# Side-chain replacements in a nanobody against type-4 uracil-DNA glycosylase

The target, a bacterial type-4 uracil-DNA glycosylase: MQPVVVPPGADLPALSAAAADCRGCDLAELPGTRTVFGAGPARTWLVVVGEQPGDVEDRRGQPFVGPAGKLLDRALGEAGLDRAELYATNAVKHFGYRTGNGPRRIHQTPQARHITACRPWLAAELNVIRPSLVVVLGATAGASLLGPSFRVTRMRGRLLPGPPGSNAQLLATLHPSAVLRADPASRDEVYGGFVADLRIAAAARPAPVGGERGSPPA

The starting nanobody, numbered sequentially along its chain: QVKLQESGGGLVQPGESLTLSCAVSVRTISGYGLGWYRQAPGKQREMVASILPGGITYYLDSVKGRFTVSRDNTKNTVKLQMNSLKPEDTAIYYCNAKNVEDPTLVDYWGQGTQVTVSS

Here is the predicted structure of the unmutated complex.
């Protein structure tokens, strides 16, 4: 394994190309995996950070295109946000899995060493984009940005301070896969809370630049 | 009550290096975003480098590649390694801590340490 070396001054396409060969942690050694980098506009106020690519994302090379990604898109829409206005990425850029007795690749939650090894890519993405809001989806993204004491249930549902000297803020909520796996009896309530958190993100949208009144009447 | 104490400033020649250190008197810094600011005479204070509790770093563009911020949660310290110093880096450098778990809490500031790079 080689420590991650982020190319200096790289834009997002150059970062993605450099990350494609990343051997910074043992997930890169799993058969049939590929780096799945973030996707979306480089000039945006909003970055969404998930855990890691799943099976569909690994096969397609794109973040948030599997069932959790579809749930996220639905929840974003209900909250007044659109995937097209945000950059979506993960704290860990490789699918971590095990095989059971069948051919299915069974998702495994990243360990602290994977988060630490992959963090330089996330840092590079955030430093290029410099969003005003970072939405943290679940425990892995939270540990990457907010450290090992992060707890979604304690920290979700409110805007948190970003880095010192920055106007950027953080918002924590569940990972969409946790919503998918919620008990059927509580799933509507869990989904509603997820949308409510994303509405806090939507309300944090920066005012348009230009200074003139452009908002329509109610 | 949180106290921040900077050390490591001084007078250096252009091209030389300095390491600033900030001791944070808390039980743990693990819930804090930490940063370094500087202020030169007659100028506004500006963020130089900051580091989130998880370790993500941010830098002022003019110092990228020359300065490195790091944190040590076991020693409750944040450091700024300053390489290839230039006269433009002359300023008072301040350590800052922000509790990321409660946005209503105020930032904490150190007293500052002078860095002078002779012209």
């Amino acid at each position: 394994m080689q420590p991650v070396v982020v190319p200096p001054g790289a834009d997002l396409p150059a970062l993605s190309a450099a990350a494609a060969d990343c051997r910074g942690c043992d997930l890169a050694e799993l058969p049939g995996t590929r780096t799945v980098f973030g996707a979306g506009p480089a000039r945006t106020w909003l970055v969404v950070v998930g855990e890691q690519p799943g099976d569909v994302e690994d096969r397609r090379g794109q973040p948030f295109v599997g069932p959790a990604g579809k749930l996220l898109d639905r929840a974003l829409g209900e909250a007044g946000l659109d995937r097209a206005e945000l950059y979506a990425t993960n704290a860990v850029k490789h699918f971590g899995y095990r095989t059971g007795n069948g051919p299915r690749r069974i998702h495994q939650t990243p360990q602290a060493r994977h988060i630490t090894a992959c963090r330089p890519w996330l840092a590079a993405e955030l430093n290029v984009i410099r969003p005003s809001l970072v939405v943290v989806l679940g425990a892995t993204a939270g540990a990457s940005l907010l450290g090992p004491s992060f707890r979604v249930t304690r920290m979700r549902g409110r805007l948190l301070p970003g880095p010192p000297g920055s106007n950027a803020q953080l918002l924590a909520t569940l990972h969409p896969s946790a919503v998918l796996r919620a008990d059927p009896a509580s799933r509507d309530e869990v989904y509603g809370g997820f949308v409510a958190d994303l509405r806090i993100a939507a309300a944090a949208r920066p005012a348009p630049v230009g200074g003139e009144r452009g908002s329509p009447p109610a | 009550q949180v106290k921040l104490q900077e050390s490591g400033g001084g007078l250096v020649q252009p091209g030389e290096s300095l390491t600033l250190s900030c001791a944070v008197s808390v039980r743990t810094i693990s819930g804090y975003g930490l940063g370094w600011y500087r202020q030169a005479p007659g100028k506004q204070r500006e963020m130089v480098a900051s580091i989130l509790p998880g370790g993500i770093t941010y830098y002022l563009d003019s110092v990228k590649g020359r300065f490195t911020v790091s944190r040590d949660n076991t020693k409750n310290t944040v450091k700024l390694q300053m390489n290839s110093l230039k006269p433009e880096d002359t300023a008072i450098y301040y350590c800052n801590a922000k509790n990321v778990e409660d946005p209503t809490l105020v930032d904490y500031w150190g007293q500052g340490t002078q860095v002078t790079v002779s012209s």

All structures and binding effects here are model predictions, and experiments might show otherwise.

## 1. Position 53

Changing proline 53 to valine in the nanobody's CDR2 was predicted to weaken binding greatly. Pro53 had rested against the target's Leu146, at the end of a helix, whereas the variant could not be placed reliably on the target. Valine is also nonpolar, but it branches next to the backbone and lacks proline's ring, so it may have disturbed the loop's shape.

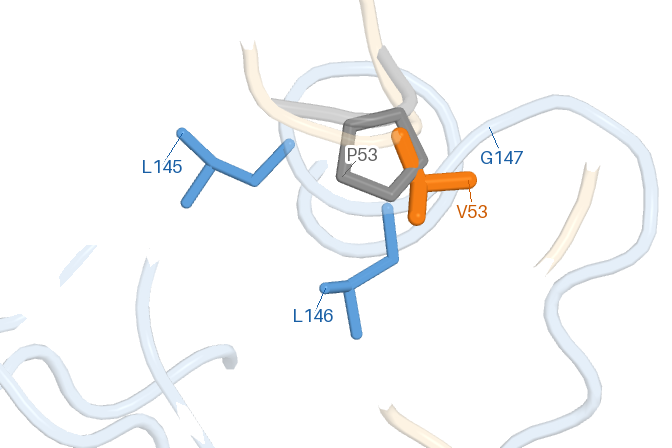
Proline 53 to valine near Leu145, Leu146 and Gly147, with the old side chain in gray, the new one in orange and target residues in blue. Dashes in these pictures mark polar contacts in a single prediction; the description keeps to bonds found in a majority of the models.

## 2. Position 53

With proline 53 changed to glutamate, computed binding stayed about level, and the starting design remained the running best. Glu53 kept the contact with the target's Leu146 and reached Gly147. The nanobody shifted, bringing its Ser30 against the target's Pro148 while its Tyr37 lost hold of Pro164 and Gly165. Gains and losses apparently balanced, and proline's ring was evidently dispensable.

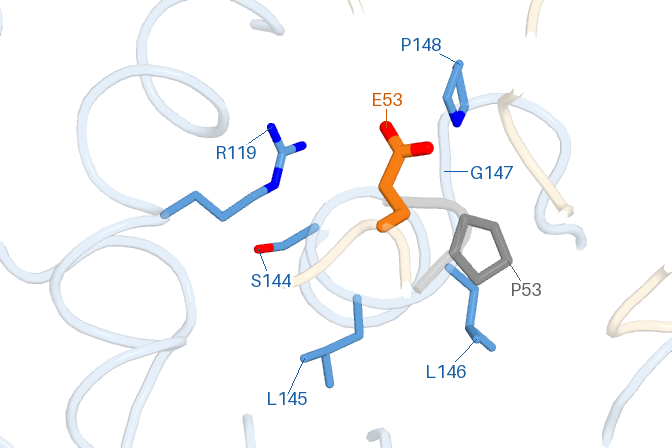
Proline 53 to glutamate beside the target's Leu146, Gly147 and Pro148.

## 3. Position 53

Proline 53 to isoleucine gave a far poorer predicted binder. No dependable binding arrangement emerged to replace the one with Pro53 against the target's Leu146. Isoleucine and valine both branch at the beta carbon, while the tolerated glutamate does not, suggesting that bulk close to the backbone was the difficulty.

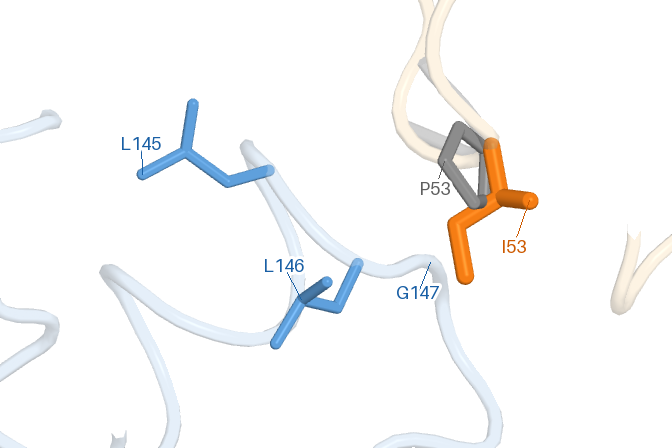
Proline 53 to isoleucine with the target's Leu145, Leu146 and Gly147.

## 4. Position 56

The replacement of isoleucine 56 by aspartate, also in CDR2, was far inferior by the score. Ile56 had lain against the target's helical residues Arg119, Leu122, Ala123 and Leu145, and without it the complex was uncertain. Despite the arginine, this patch is largely nonpolar, and a short carboxylate would probably give up its surrounding water for little return.

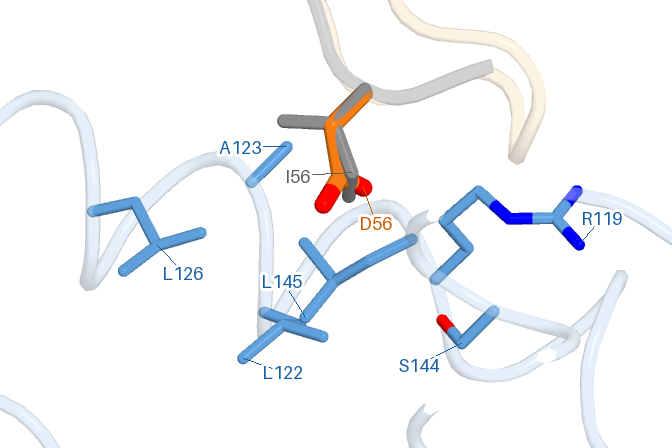
Isoleucine 56 to aspartate, with the variant laid onto the earlier design's pose near the target's Arg119, Leu122, Ala123 and Leu145.

## 5. Positions 35 and 59

This variant combined glycine 35 to leucine in CDR1 with tyrosine 59 to lysine in CDR2, and computed binding fell steeply. Gly35 had only grazed the target's Pro164, while the backbone of Tyr59 had hydrogen-bonded to the target's Arg130. The variant had no well-defined placement. Leucine may have crowded the site, or lysine may have been repelled by the arginine, but the effects could not be separated.

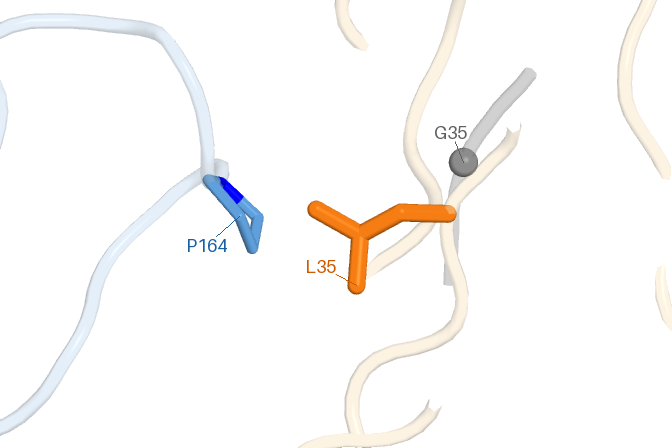
Glycine 35 to leucine near the target's Pro164.

## 6. Position 33

Glycine 33 to tyrosine, in CDR1, was predicted to strengthen binding greatly, and the variant became the running best. Glycine had scarcely reached the target's Pro164. Tyrosine lay against the target's Leu146 and the loop of Pro161, Gly162, Pro163 and Pro164, and it hydrogen-bonded to the backbone of Pro161.

Aromatic rings sit well against prolines, whose carbonyls also offer partners for a hydroxyl, so tyrosine probably satisfied both features of this loop. The nanobody's Tyr37 lost its contacts with the loop, while its Tyr58 gained one with the target's Ser166.

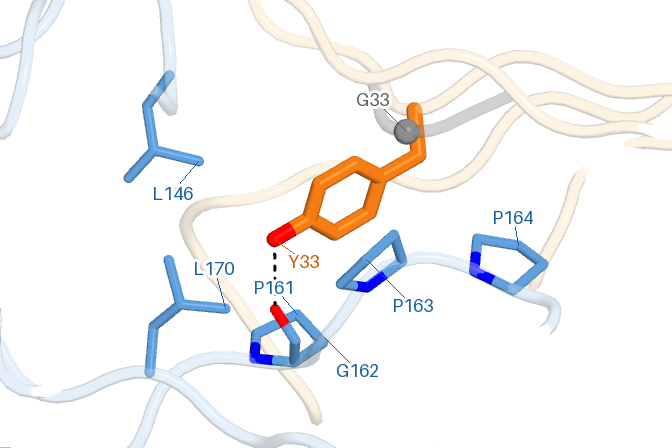
Glycine 33 to tyrosine with the target's Leu146 and Pro161 through Pro164.

## 7. Positions 52 and 53

Leucine 52 to glycine, together with proline 53 to valine, made a much poorer predicted binder than the running best. Leu52 had touched the target's Leu145 and Pro163, but glycine only brushed Pro163. Val53 met the target's Leu145 as well as Leu146, yet the neighboring Gly54 lost its backbone hydrogen bonds to the target's Arg119 and Leu145. Removing a nonpolar side chain and loosening the loop could both have contributed.

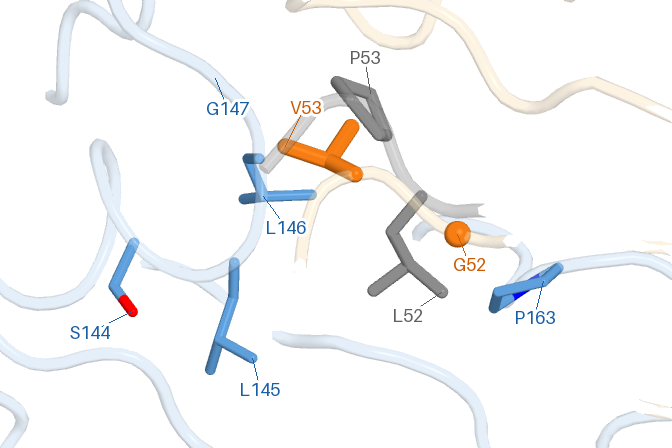
Leucine 52 to glycine and proline 53 to valine near the target's Leu145, Leu146 and Pro163.

## 8. Positions 33 and 100

Computed binding went down when tyrosine 33 to isoleucine was paired with valine 100 to isoleucine in CDR3. Ile33 reached only Pro161 and Gly162 of the target and could not make tyrosine's hydrogen bond. Ile100 kept valine's contact with the target's Leu146 and added Met155 and Pro161, and the nanobody's Asp61 formed a salt bridge with the target's Arg130. The losses at position 33 plausibly outweighed these gains, although neither replacement was tested alone.

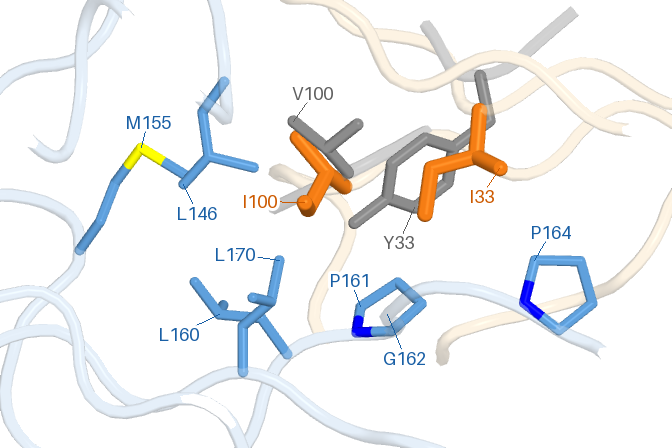
Tyrosine 33 to isoleucine and valine 100 to isoleucine with the target's Leu146, Met155, Pro161 and Gly162.

## 9. Position 56

Shortening isoleucine 56 to valine was predicted to weaken binding. Both side chains touched the target's Arg119 and Ala123, so the local contacts did not explain the decline. The smaller residue may have fitted less snugly. Farther away, the nanobody's Tyr33 left the target's Leu146 and its Glu101 lost a backbone hydrogen bond to Arg158, though other contacts formed.

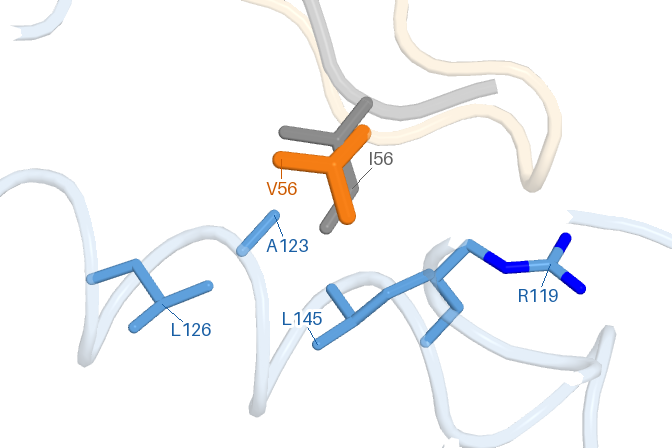
Isoleucine 56 to valine beside the target's Arg119, Ala123, Leu126 and Leu145.

## 10. Position 54

Glycine 54 to valine, in CDR2, was far inferior to the running best by the score. Glycine's backbone had hydrogen-bonded to the target's Arg119 and to the backbone of Leu145. Valine lost those bonds and instead pressed against Arg119, Ser144, Leu145 and Leu146, while the nanobody's Leu52 slipped off Leu145. In this setting, the added surface apparently did not repay the lost hydrogen bonds.

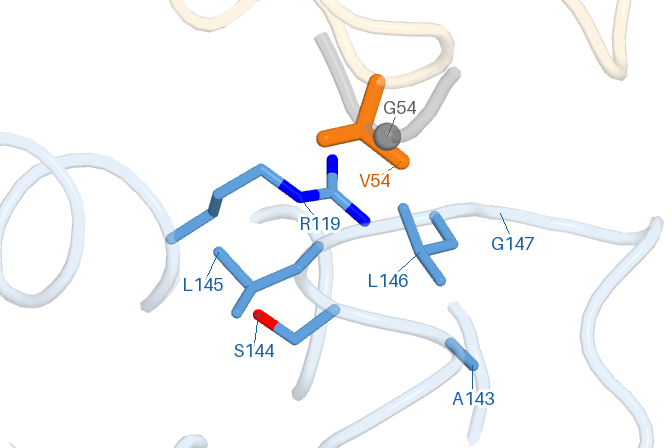
Glycine 54 to valine with the target's Arg119, Ser144, Leu145 and Leu146.

## 11. Positions 33 and 50

Tyrosine 33 to arginine, combined with serine 50 to tyrosine in CDR2, sent computed binding sharply down. Both original residues had hydrogen-bonded to the backbone of the target's proline-rich loop, Tyr33 at Pro161 and Ser50 at Pro164. The variant found no convincing position on the target. A charged side chain may have suited the prolines poorly, or a large ring may not have fitted in serine's place.

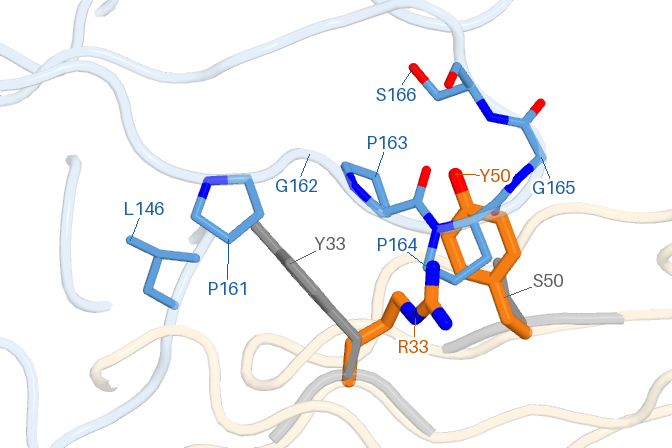
Tyrosine 33 to arginine and serine 50 to tyrosine, with the variant laid onto the earlier design's pose beside the target's Pro161 through Ser166.

## 12. Position 53

Proline 53 to valine, now made alone in the design carrying Tyr33, yielded a far poorer predicted binder. Proline had again been in contact with the target's Leu146, and the valine variant's placement was again unreliable. The extra hold provided by Tyr33 did not rescue it, consistent with beta branching being unwelcome here.

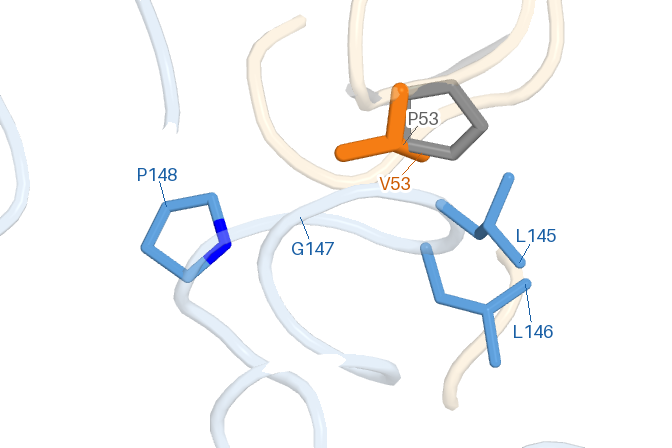
Proline 53 to valine near the target's Leu145, Leu146, Gly147 and Pro148.

## 13. Positions 54 and 100

Glycine 54 to valine and valine 100 to phenylalanine were together predicted to strengthen binding, and both entered the running best. Val54 exchanged glycine's hydrogen bonds for side-chain contact with the target's Arg119 and Leu145. Phe100 retained the target's Leu146 and extended to Met155, whose flexible, sulfur-containing side chain is a good partner for an aromatic ring.

Variant 10 differed only in lacking Phe100, so phenylalanine made the difference when Val54 was present. Whether Val54 helped in this pairing or was merely tolerated remained unknown.

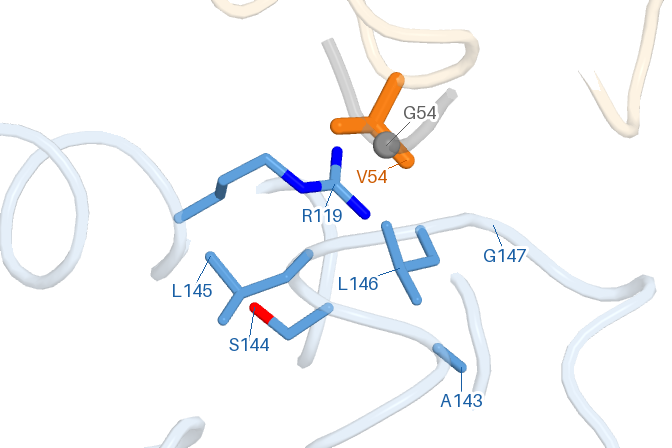
Glycine 54 to valine beside the target's Arg119, Ser144, Leu145 and Leu146.

## 14. Position 100

Phenylalanine 100 to tyrosine was inferior by the score. The ring still touched the target's Leu146 and Met155, and tyrosine added a hydrogen bond to the backbone of Leu146. The contacts alone did not account for the decline. Possibly, stripping water from the hydroxyl in these nonpolar surroundings cost more than the bond returned.

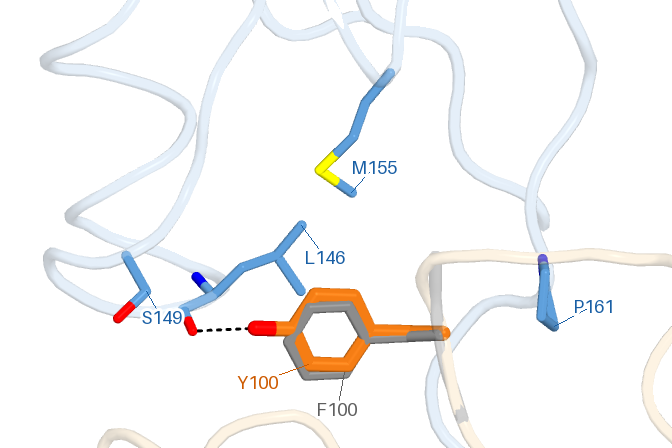
Phenylalanine 100 to tyrosine with the target's Leu146, Ser149, Met155 and Pro161.

## 15. Position 54

Enlarging valine 54 to phenylalanine lowered computed binding drastically. Valine had fitted against the target's Arg119 and Leu145, but the variant could not be positioned with any certainty. A site that had accommodated glycine and, depending on context, valine probably lacked room for a ring.

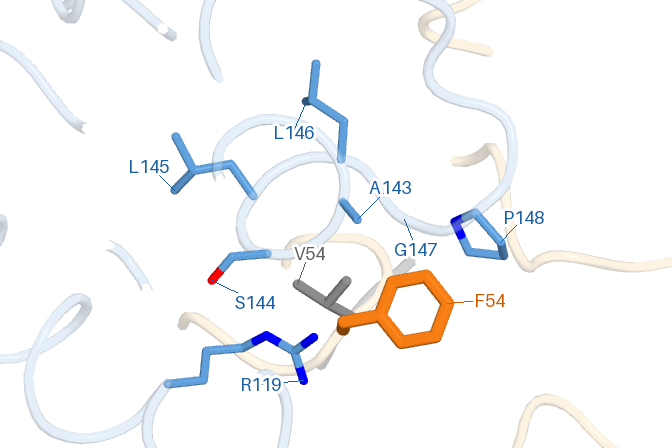
Valine 54 to phenylalanine near the target's Arg119, Ser144, Leu145 and Leu146.

## 16. Position 33

Tyrosine 33 to phenylalanine was predicted to weaken binding severely. The ring remained against the target's Leu146, Pro161 and Gly162, but the hydrogen bond to Pro161 disappeared, as did contact with Pro163 and Pro164. A new salt bridge from the nanobody's Asp61 to the target's Arg130 did not compensate. Since only the hydroxyl had been removed, it probably served to anchor the ring along the loop.

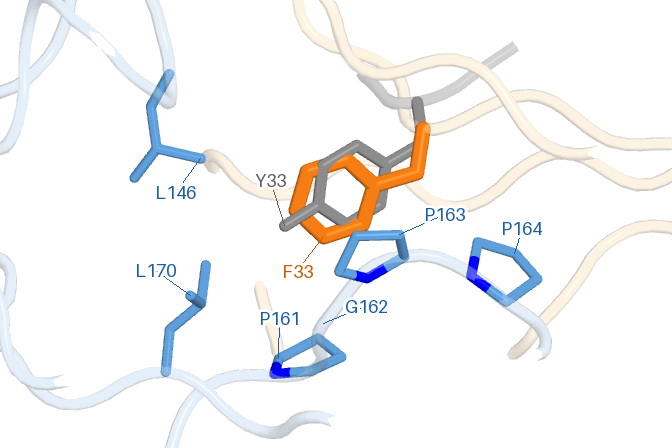
Tyrosine 33 to phenylalanine with the target's Leu146 and Pro161 through Pro164.

## 17. Positions 30 and 103

Serine 30 to aspartate in CDR1, with proline 103 to phenylalanine in CDR3, produced a better predicted binder that became the running best. Ser30 had made only glancing contact with the target's Leu146 and Ser149, whereas Asp30 formed a salt bridge with Arg119 and touched Pro148. Pro103 had met the target's Pro161, while Phe103 lay against Met155, Arg158 and Leu160.

The nanobody also shifted. Its Val54 gained the target's Leu122 and Ser144, and its Ile56 moved off Arg119 and Ala123. Charge pairing, broader aromatic contact and the new seating could all have helped, so neither replacement could be credited alone.

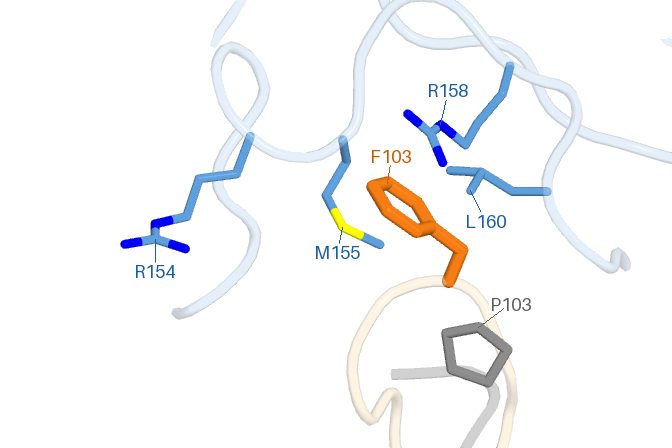
Proline 103 to phenylalanine, with the old binder laid onto the new pose beside the target's Arg154, Met155, Arg158 and Leu160.

## 18. Positions 33 and 55

The variant joining tyrosine 33 to phenylalanine with glycine 55 to alanine in CDR2 was far inferior by the score. Phe33 touched the target's Leu146, Gly162 and Pro163 but lacked the hydrogen bond to Pro161. Gly55 had skimmed the target's Ala123, and alanine made no lasting contact. The adjacent Val54 lost the target's Leu122 and Ser144, along with a backbone hydrogen bond to Leu145. The missing hydroxyl had already been costly in variant 16, so alanine's share was uncertain.

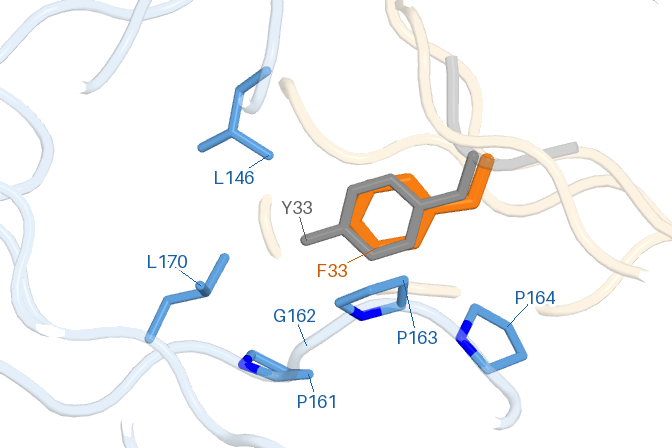
Tyrosine 33 to phenylalanine near the target's Leu146, Pro161, Gly162 and Pro163.

## The resulting design and what the predictions favor

The best design overall was variant 17, carrying Asp30, Tyr33, Val54, Phe100 and Phe103. It was a far better predicted binder than the starting nanobody, and its interface was modelled with confidence.

Its sequence: QVKLQESGGGLVQPGESLTLSCAVSVRTIDGYYLGWYRQAPGKQREMVASILPVGITYYLDSVKGRFTVSRDNTKNTVKLQMNSLKPEDTAIYYCNAKNFEDFTLVDYWGQGTQVTVSS

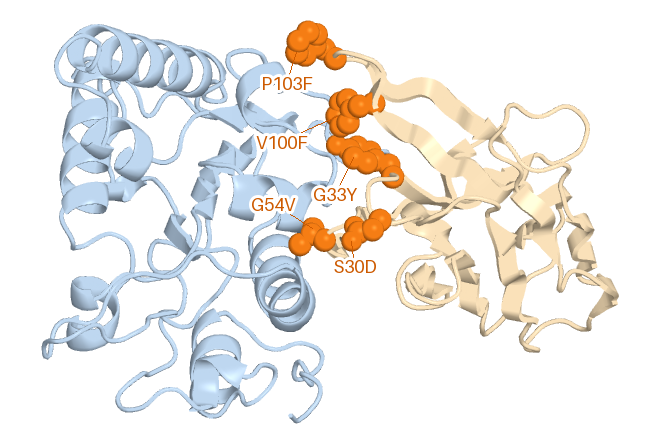
The whole final complex, with the target in pale blue, the nanobody in pale orange and the side chains that differ from the start as orange spheres.

Along the target's loop from Pro161 to Pro164, the predictions favored tyrosine at nanobody position 33, offering both a ring and a hydrogen bond to the backbone. The nanobody's small Ser50 supplied another such bond, with Leu52 and Tyr58 lying against the same loop. Around the target's Met155 and Leu160, they favored nonpolar rings: phenylalanine over tyrosine at position 100, and phenylalanine at 103 as part of a pair with Asp30, which met the target's Arg119.

Against the target's helices, the predictions favored a close fit from CDR2: proline at 53, though glutamate was tolerated, glycine at 54 or valine when accompanied by Phe100, and isoleucine at 56. They disfavored beta branching at 53, a large ring at 54, a shorter or acidic side chain at 56, and above all the loss of tyrosine's hydroxyl at 33.